The target was a DinB family protein from Flavobacterium, with this sequence: MHTLASQLIAEITAFERQFHEGHISGFEVKSGESIWSKKEILGHLIDSARYNLERFTEIQYAENPYTVRQYNQDKQVKANQYQQRESSELLLLWSALNRQIAFIMQCQTTETLALPLLLPDGTTSDLRFLMTDYIHHIQHHLIEIRK

The starting antibody Fv, numbered sequentially along each chain, was: VH: QVQLQESGAELVRPGASVKLSCKASGYTYTDSAMNWVKQRPGQGLEWIGNIRLYYIRINYNQKFKDKATLTVDKSSNTAYIQLSSPTSEDSAVYYCTRNADGIQYWGQGTTLTVSA VL: DIQLTQSPALMSASPGEKVTMTCSASSSVAVIYWYQQKPRSSPKPWIYLTSNLASGVPARFSGSGSGTSYSLTISSMEAEDAATYYCQQNLVDGATFGGGTKLELK

The two are predicted to dock like this:
């Protein structure tokens, strides 16, 4: 788990640097009403951080197995108005949420990582998978932003 | 309504690579996975692996990780399984399946025969 | 890998009899799924999340269990219930099926 937390911190730090150095082209460009801008993709990553921080904490005291509830990504991005927000404020929020997630990851034990859960489609898994998948989800979207 | 349409029966020589397909319809591709299941004649069910469509993530049964390669074409909503170096032990029905709301939907199955 | 052992491998029942078959897991699982398969047909979803009947499944079927011990029960055998039943644990990165219980009409 320390490896995943270190990997997440590295992802945060690298993206902060790229953003501040102006290496992300077309960050605010919106190609169509139904297509997320890169800024809105960062907003989606904020939503993902909020929901997963709650999941990673709730599983530790919820009844087994913990049920992971799906959320509506498009409605969340639309309701939060990310395209209208100051980009530096979004970066700060995303970074802060993920630093707390990294700390929670460092706090896990072999026993807590094995806590069982149900995914939205009805398949089963554990906290280790959910935390690993969270980092892969970030990596997937950061690739889209960097294009 | 979820529907899974698999490719037709295949007859191949030992060692000739083969690729089976499963086209999904009645939904948009989402974050649920497409699974592949093997059943030899008169025998039980074996899970081969799955591939997640939202962002590509592949899980294999360790028994099959040197035999099967899973891919998808998102534009056609089609999943594929490629079997390397087939032997008579690979002769089976191959099912694709997909979970939605706790229920697993099954394709009709594709019969693969590897001739001696 | 979580191994699922189904018992019995083969059984028969007369119309009206109560039928119970079991699925034992090598380690604790959260839920179990059941499938019915008839000859020359694909498996059909039968019971999901341990105890919920799939659409079109007769009310005489039930599922129960927890941990490592699960069962499928038919309260009163009907001729159409003759089939092979498979249990499954559905880990996202390592699903497994039981070996099956073949149920025959006596």
């Amino acid at each position: 788990m320390h490896t995943l937390a270190s990997q997440l911190i590295a992802e945060i730090t690298a993206f902060e640097r790229q953003f501040h150095e102006g290496h992300i082209s077309g960050f605010e460009v919106k190609s169509g009403e139904s297509i997320w801008s890169k800024k809105e993709i960062l907003g989606h990553l904020i939503d993902s951080a909020r929901y997963n921080l709650e999941r990673f904490t709730e599983i530790q005291y919820a009844e087994n197995p913990y049920t992971v509830r799906q959320y509506n990504q498009d409605k969340q991005v639309k309701a939060n108005q990310y395209q209208q927000r100051e980009s530096s404020e979004l970066l700060l929020l995303w970074s802060a949420l993920n630093r707390q997630i990294a700390f929670i990851m460092q706090c896990q034990t072999t026993e807590t990582l094995a806590l069982p859960l149900l995914l939205p489609d009805g398949t089963t898994s554990d906290l280790r998978f959910l935390m690993t998948d969270y980092i892969h989800h970030i990596q997937h979207h950061l690739i889209e932003i960097r294009k | 309504q979820v529907q899974l349409q698999e490719s037709g029966a295949e007859l191949v020589r030992p060692g000739a690579s083969v690729k089976l397909s499963c086209k999904a319809s009645g939904y948009t591709y989402t974050d649920s996975a497409m699974n592949w299941v093997k059943q030899r004649p008169g025998q039980g069910l074996e899970w081969i692996g799955n591939i997640r469509l939202y962002y590509i993530r592949i899980n294999y049964n360790q028994k099959f990780k040197d035999k099967a390669t899973l891919t998808v074409d998102k534009s056609s909503n089609t999943a594929y399984i490629q079997l390397s170096s087939p032997t008579s032990e690979d002769s089976a029905v191959y099912y694709c399946t997909r979970n939605a709301d706790g229920i697993q939907y099954w394709g009709q199955g594709t019969t693969l025969t590897v001739s001696a | 890998d979580i191994q699922l052992t189904q018992s019995p491998a083969l059984m028969s029942a007369s119309p009206g009899e109560k039928v119970t078959m079991t699925c034992s897991a090598s380690s604790s699982v959260a839920v179990i799924y059941w499938y019915q398969q008839k000859p020359r047909s694909s498996p059909k979803p039968w019971i999901y999340l341990t105890s919920n009947l799939a659409s079109g499944v007769p009310a005489r079927f039930s599922g129960s269990g927890s941990g490592t011990s699960y069962s499928l029960t038919i309260s009163s055998m009907e001729a159409e219930d003759a089939a092979t039943y498979y249990c499954q644990q559905n880990l996202v990165d390592g699903a497994t099926f039981g070996g099956g219980t073949k149920l025959e009409l006596k």

All structures and binding effects described here were predicted by computation, and none was measured in a laboratory.

## Mutant 1

The light-chain mutations Y33R and N90H were predicted to weaken binding greatly. In the starting design, light-chain Y33 hydrogen-bonded to the backbone of target G122, while light-chain N90 rested against target T123 and shared a backbone hydrogen bond with target T124. The mutant could not be placed reliably on the target, so the fate of those contacts was unknown. The starting design remained the parent sequence, the best design so far and the basis for the next mutant.

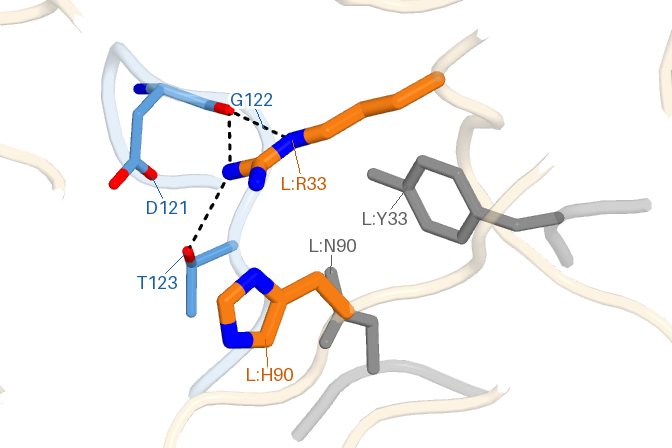
Light-chain Y33R and N90H are shown with target D121, G122 and T123, with old side chains in gray, new ones in orange and target residues in blue. The close-ups each come from a single predicted structure, whose polar contacts are dashed; the text counts only contacts that most of the models share.

## Mutant 2

Heavy-chain Y55E with light-chain N90H ranked worse than the parent sequence and was dropped. The tyrosine had hydrogen-bonded to target D133 and lain against target H137 and H140. Glutamate gave up those contacts and put a negative charge near D133, a likely source of repulsion. Light-chain H90 kept the asparagine's contacts, which pointed to Y55E as the costlier mutation, although light-chain V31 also lost contact with target L118 and light-chain L91 lost a hydrogen bond to target T124.

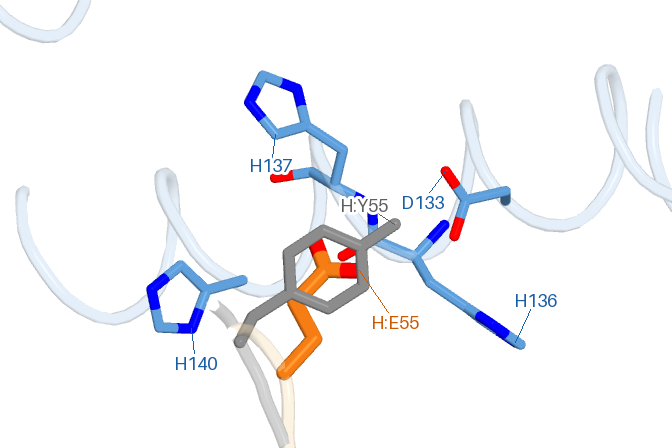
Heavy-chain Y55E is shown with target D133, H136, H137 and H140.

## Mutant 3

With heavy-chain N99H and D101E, the modelled interaction got much weaker, and neither mutation was kept. Heavy-chain N99 had sat against target D121 and T123, while heavy-chain D101 only grazed D121. Both replacements were larger and may have crowded this stretch of the target, but no dependable model of the complex emerged to confirm it.

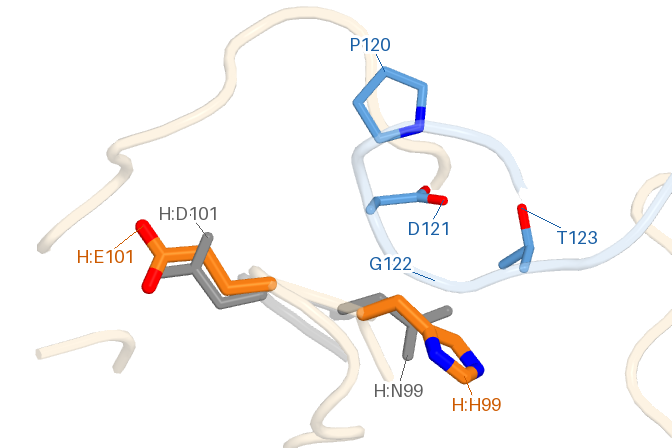
Heavy-chain N99H and D101E appear beside target P120, D121, G122 and T123.

## Mutant 4

Pairing heavy-chain N99Q with light-chain V31I was expected to hurt binding badly, so the parent sequence stood. Each mutation added just one carbon, the first next to target D121 and T123, the second where valine met target L118. One or both sites may have had little spare room, though the mutant's placement was too uncertain to tell. Even conservative mutations can be costly.

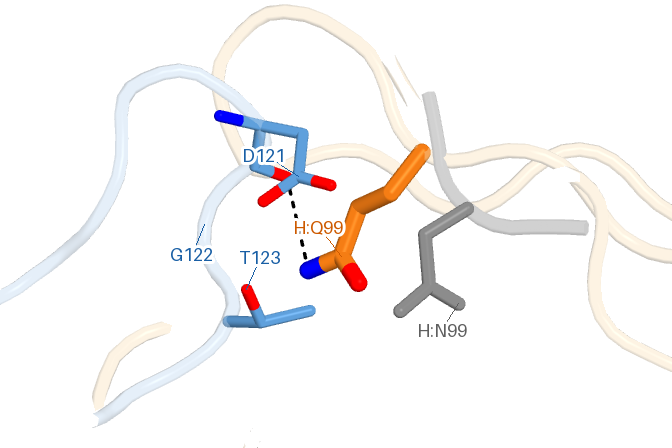
Heavy-chain N99Q is drawn with target D121, G122 and T123.

## Mutant 5

Heavy-chain R57H and light-chain V31T were predicted to destabilize the complex severely and were discarded. The arginine had lain against target H136 and hydrogen-bonded to it. Histidine has a shorter reach, and threonine would bring a polar hydroxyl to the hydrophobic contact with target L118. Either could have mattered, but the new contacts could not be modelled with confidence.

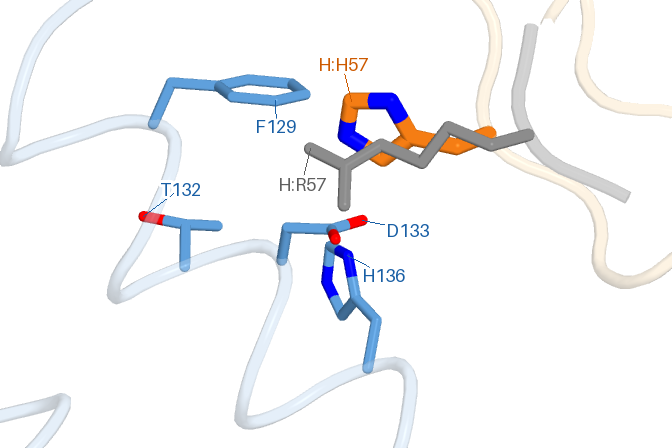
Heavy-chain R57H is shown near target F129, T132, D133 and H136.

## Mutant 6

The combination of heavy-chain Y54K and light-chain L91I ranked far worse, leaving the parent sequence unchanged. The tyrosine had hydrogen-bonded to target Q73 and H141, and the leucine had touched target T124 and bonded to it through its own backbone. No reliable binding arrangement was found. Trading a rigid ring for a flexible cation, or moving a branch closer to the backbone, were both possible causes.

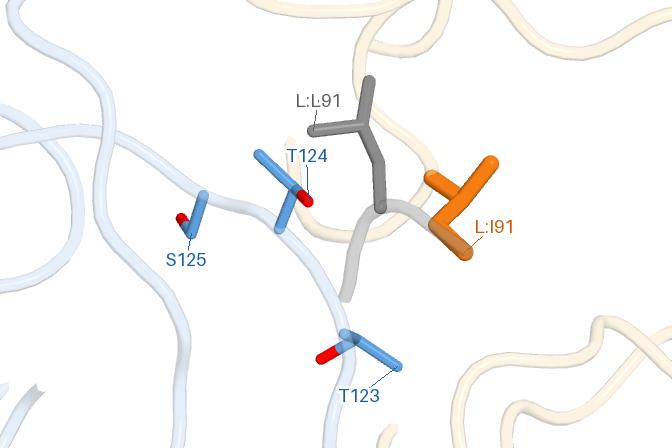
Light-chain L91I appears with target T123, T124 and S125.

## Mutant 7

Heavy-chain R52H and N99R were predicted to weaken binding sharply and were not retained. Heavy-chain R52 had formed a salt bridge with target D133, which a shorter, mostly neutral histidine would struggle to replace. N99R also put a long side chain where a compact one had met target D121 and T123. These remained inferences, since the model gave no trustworthy position for the antibody.

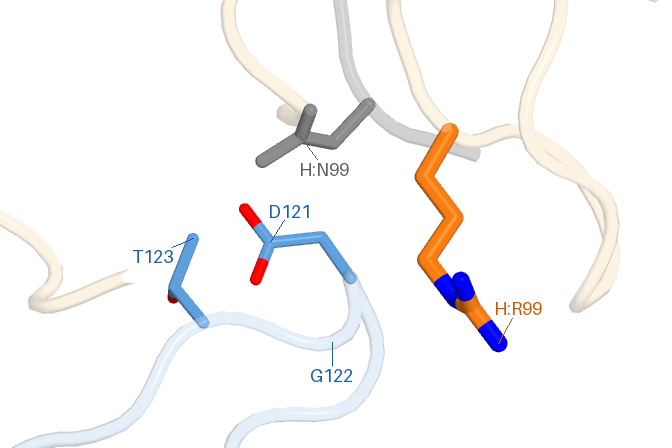
Heavy-chain N99R is drawn beside target D121, G122 and T123.

## Mutant 8

Light-chain A30L and N90H were predicted to strengthen binding, and this mutant became the parent sequence. Alanine had reached only target P65, whereas leucine also reached target P116 and T124, a largely nonpolar patch suited to a hydrophobic side chain. Histidine preserved the contact with target T123 and the backbone bond to T124. Elsewhere, heavy-chain N99 gained a hydrogen bond to the backbone of target D121, and light-chain L91 lost its bond to T124. The leucine's broader packing was the likeliest benefit, although A30L was never tested alone.

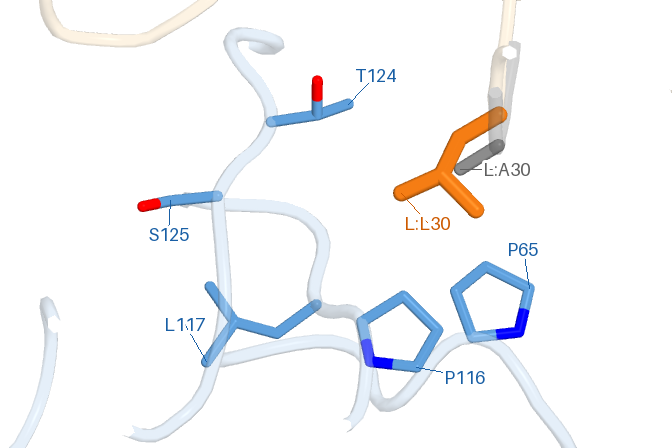
Light-chain A30L is shown with target P65, P116, L117, T124 and S125.

## Mutant 9

The modelled interaction got far weaker with heavy-chain N99T and light-chain V92I, and both were set aside. Threonine still touched target D121 but lost the asparagine's hydrogen bond to its backbone. Isoleucine kept the valine's contacts with target L119 and F129 and its backbone bond to target T124, but no longer met target S125. The missing hydrogen bond may have mattered, though these modest changes did not fully explain so large a drop.

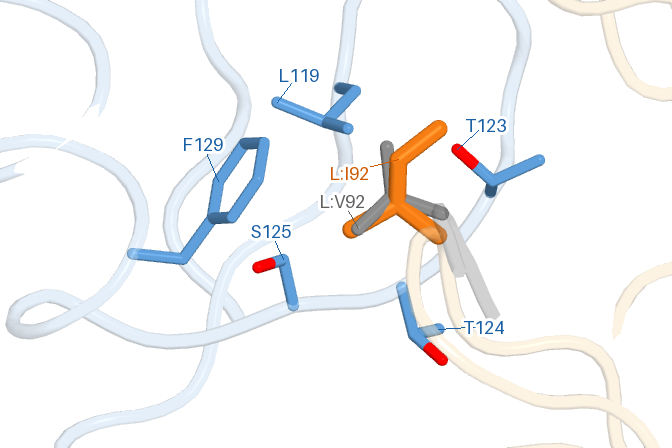
Light-chain V92I appears among target L119, T123, T124, S125 and F129.

## Mutant 10

Heavy-chain A33Y with light-chain L91T ranked better, and both mutations entered the parent sequence. The new tyrosine only brushed target D121 and F129, where alanine had made no stable contact. Threonine, like the leucine before it, just skimmed target T123 and T124.

The benefit may therefore have been indirect. New hydrogen bonds joined heavy-chain Y54 to target H137, heavy-chain Y55 to the backbone of target D133, and the backbone of light-chain H90 to target T124. In exchange, heavy-chain R57 lost its bond to target H136, and light-chain V92 lost contact with target L119.

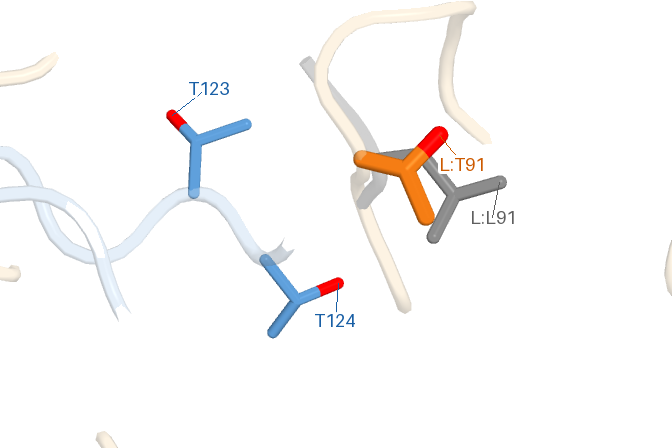
Light-chain L91T is drawn with target T123 and T124.

## Mutant 11

Heavy-chain M34F and light-chain Y33N were expected to help binding and were carried forward. Neither new residue made a lasting contact with the target, and the tyrosine's hydrogen bond to target G122 disappeared, so that bond was evidently dispensable here. Heavy-chain N99 bonded to the backbone of target D121 again, having lost that bond in the previous mutant, and light-chain V92 returned to target L119. Meanwhile, light-chain L49 left target L118, and light-chain H90 lost its extra bond to target T124. The loops may have settled differently, but the contacts gave no clear explanation.

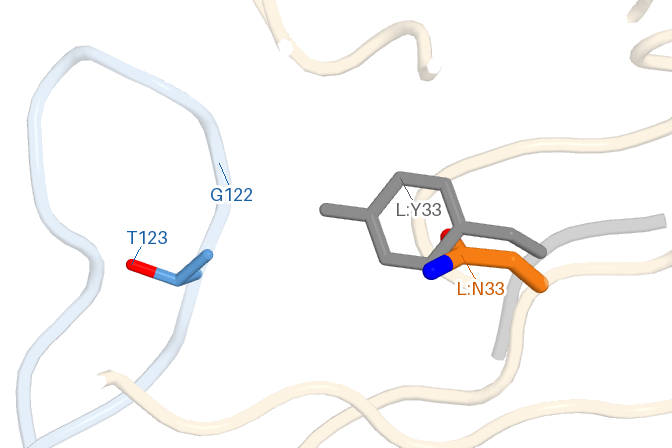
Light-chain Y33N is shown near target G122 and T123.

## Mutant 12

The heavy-chain mutations D31S and D101N were predicted to stabilize the complex, and they joined the parent sequence. Heavy-chain D31 had made no steady contact, but serine sat against target D121 and hydrogen-bonded to it. Heavy-chain position 101 grazed target P120 both before and after. Removing two negative charges near the acidic D121 plausibly helped as well. Heavy-chain Y55 gained packing against target D133, while heavy-chain Y54 lost its bonds to target H137 and H141.

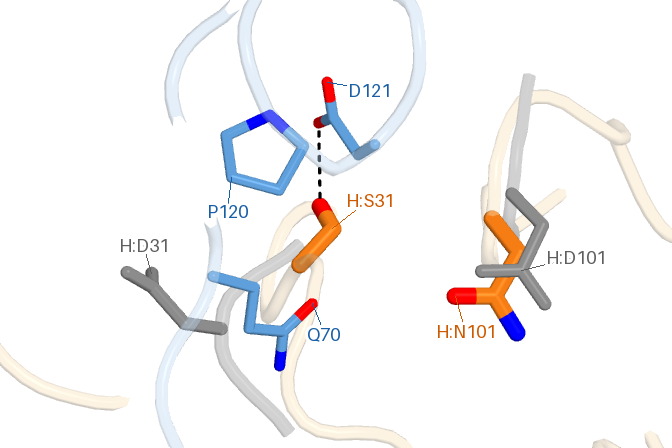
Heavy-chain D31S and D101N appear with target Q70, P120 and D121.

## Mutant 13

Together, heavy-chain Y54F and N99K ranked far worse and were rejected. Neither ring at heavy-chain position 54 engaged the target consistently, so suspicion fell on the lysine. It lay against target D121 and T123 but lacked the asparagine's hydrogen bond to the D121 backbone. Despite the opposite charges, no salt bridge appeared, suggesting that fit mattered more than charge at this site.

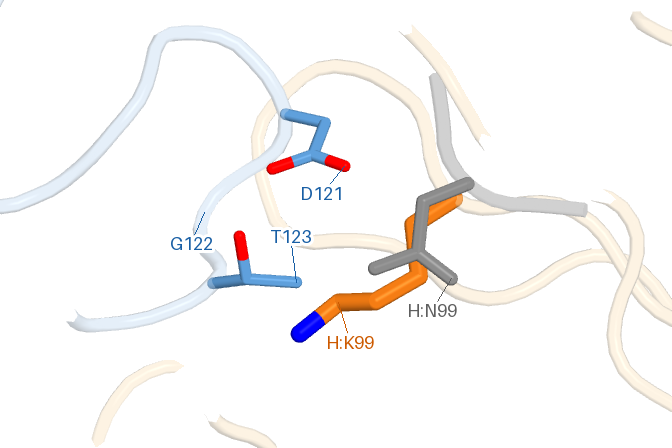
Heavy-chain N99K is drawn with target D121, G122 and T123.

## Mutant 14

Heavy-chain Y55S and N101M were expected to hurt binding greatly, and neither was adopted. Serine lost the tyrosine's hydrogen bond to target D133 and all its packing against target D133, H136, H137 and H140, probably because it was too small to span that helical surface. Methionine gained a backbone-to-backbone hydrogen bond with target P120, which apparently could not compensate. Light-chain V92 also lost contact with target L119.

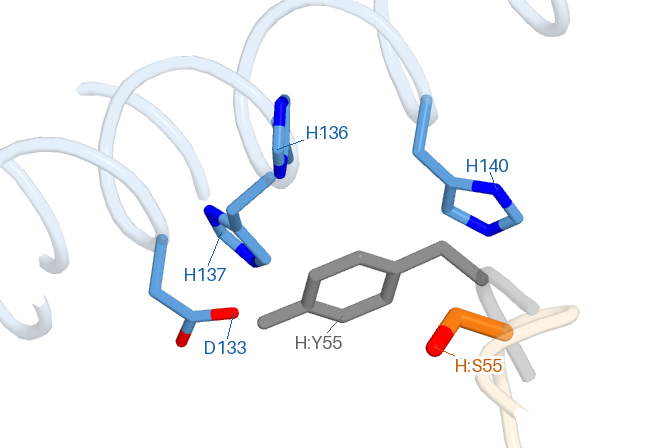
Heavy-chain Y55S is shown beside target D133, H136, H137 and H140.

## Mutant 15

With heavy-chain R52V and light-chain V31P, the modelled interaction got much weaker, so the parent sequence was kept. Valine could not reproduce the arginine's salt bridge to target D133, and proline may have distorted the light-chain loop that met target L118. The predicted complex was too uncertain to distinguish these possibilities.

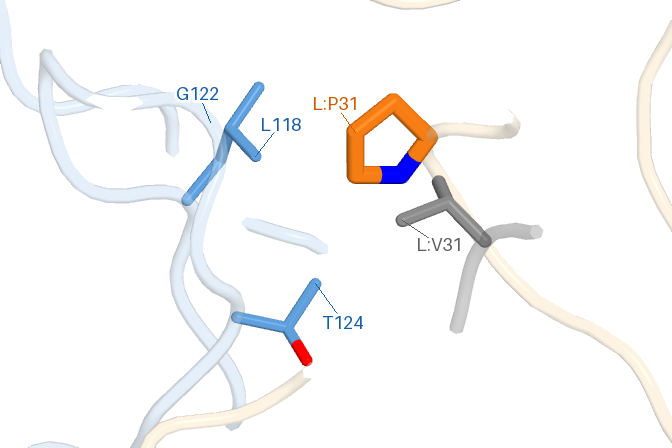
Light-chain V31P appears with target L118, G122 and T124.

## The final design

Mutant 12 was the best design overall and ranked far better than the start, with a confidently predicted interface. It carried heavy-chain D31S, A33Y, M34F and D101N, along with light-chain A30L, Y33N, N90H and L91T.

Its sequence was: VH: QVQLQESGAELVRPGASVKLSCKASGYTYTSSYFNWVKQRPGQGLEWIGNIRLYYIRINYNQKFKDKATLTVDKSSNTAYIQLSSPTSEDSAVYYCTRNANGIQYWGQGTTLTVSA VL: DIQLTQSPALMSASPGEKVTMTCSASSSVLVINWYQQKPRSSPKPWIYLTSNLASGVPARFSGSGSGTSYSLTISSMEAEDAATYYCQQHTVDGATFGGGTKLELK

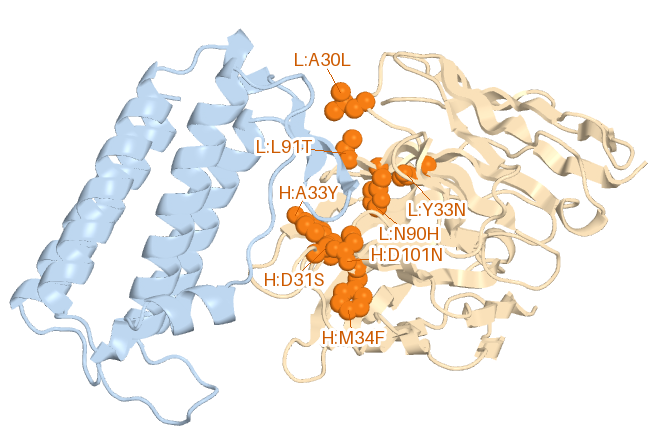
The whole final complex is shown with the target in pale blue, the antibody in pale orange and the side chains that differ from the start as orange spheres.

Because the mutations came in pairs, preferences at single positions remained inferences. Against the target's helical surface, the predictions favored arginine at heavy-chain 52, to pair with target D133, and tyrosine at heavy-chain 55, to bond to D133 and cover the nearby histidines. Around target D121, they favored compact, neutral, polar side chains, namely heavy-chain S31, N99 and N101, alongside a backbone bond from heavy-chain G102.

On the light chain, the predictions favored hydrophobic side chains at three sites: L30 against target P65 and P116, V31 against target L118, and V92 against target L119 and F129. Light-chain H90 and V92 also held target T124 through backbone hydrogen bonds.

The predictions argued against placing negative charge near target D133 and perhaps D121, shortening heavy-chain R52 or Y55, and replacing heavy-chain N99 or light-chain V31. Every mutant that altered either of those last two residues ranked far worse, even when the replacement was chemically similar.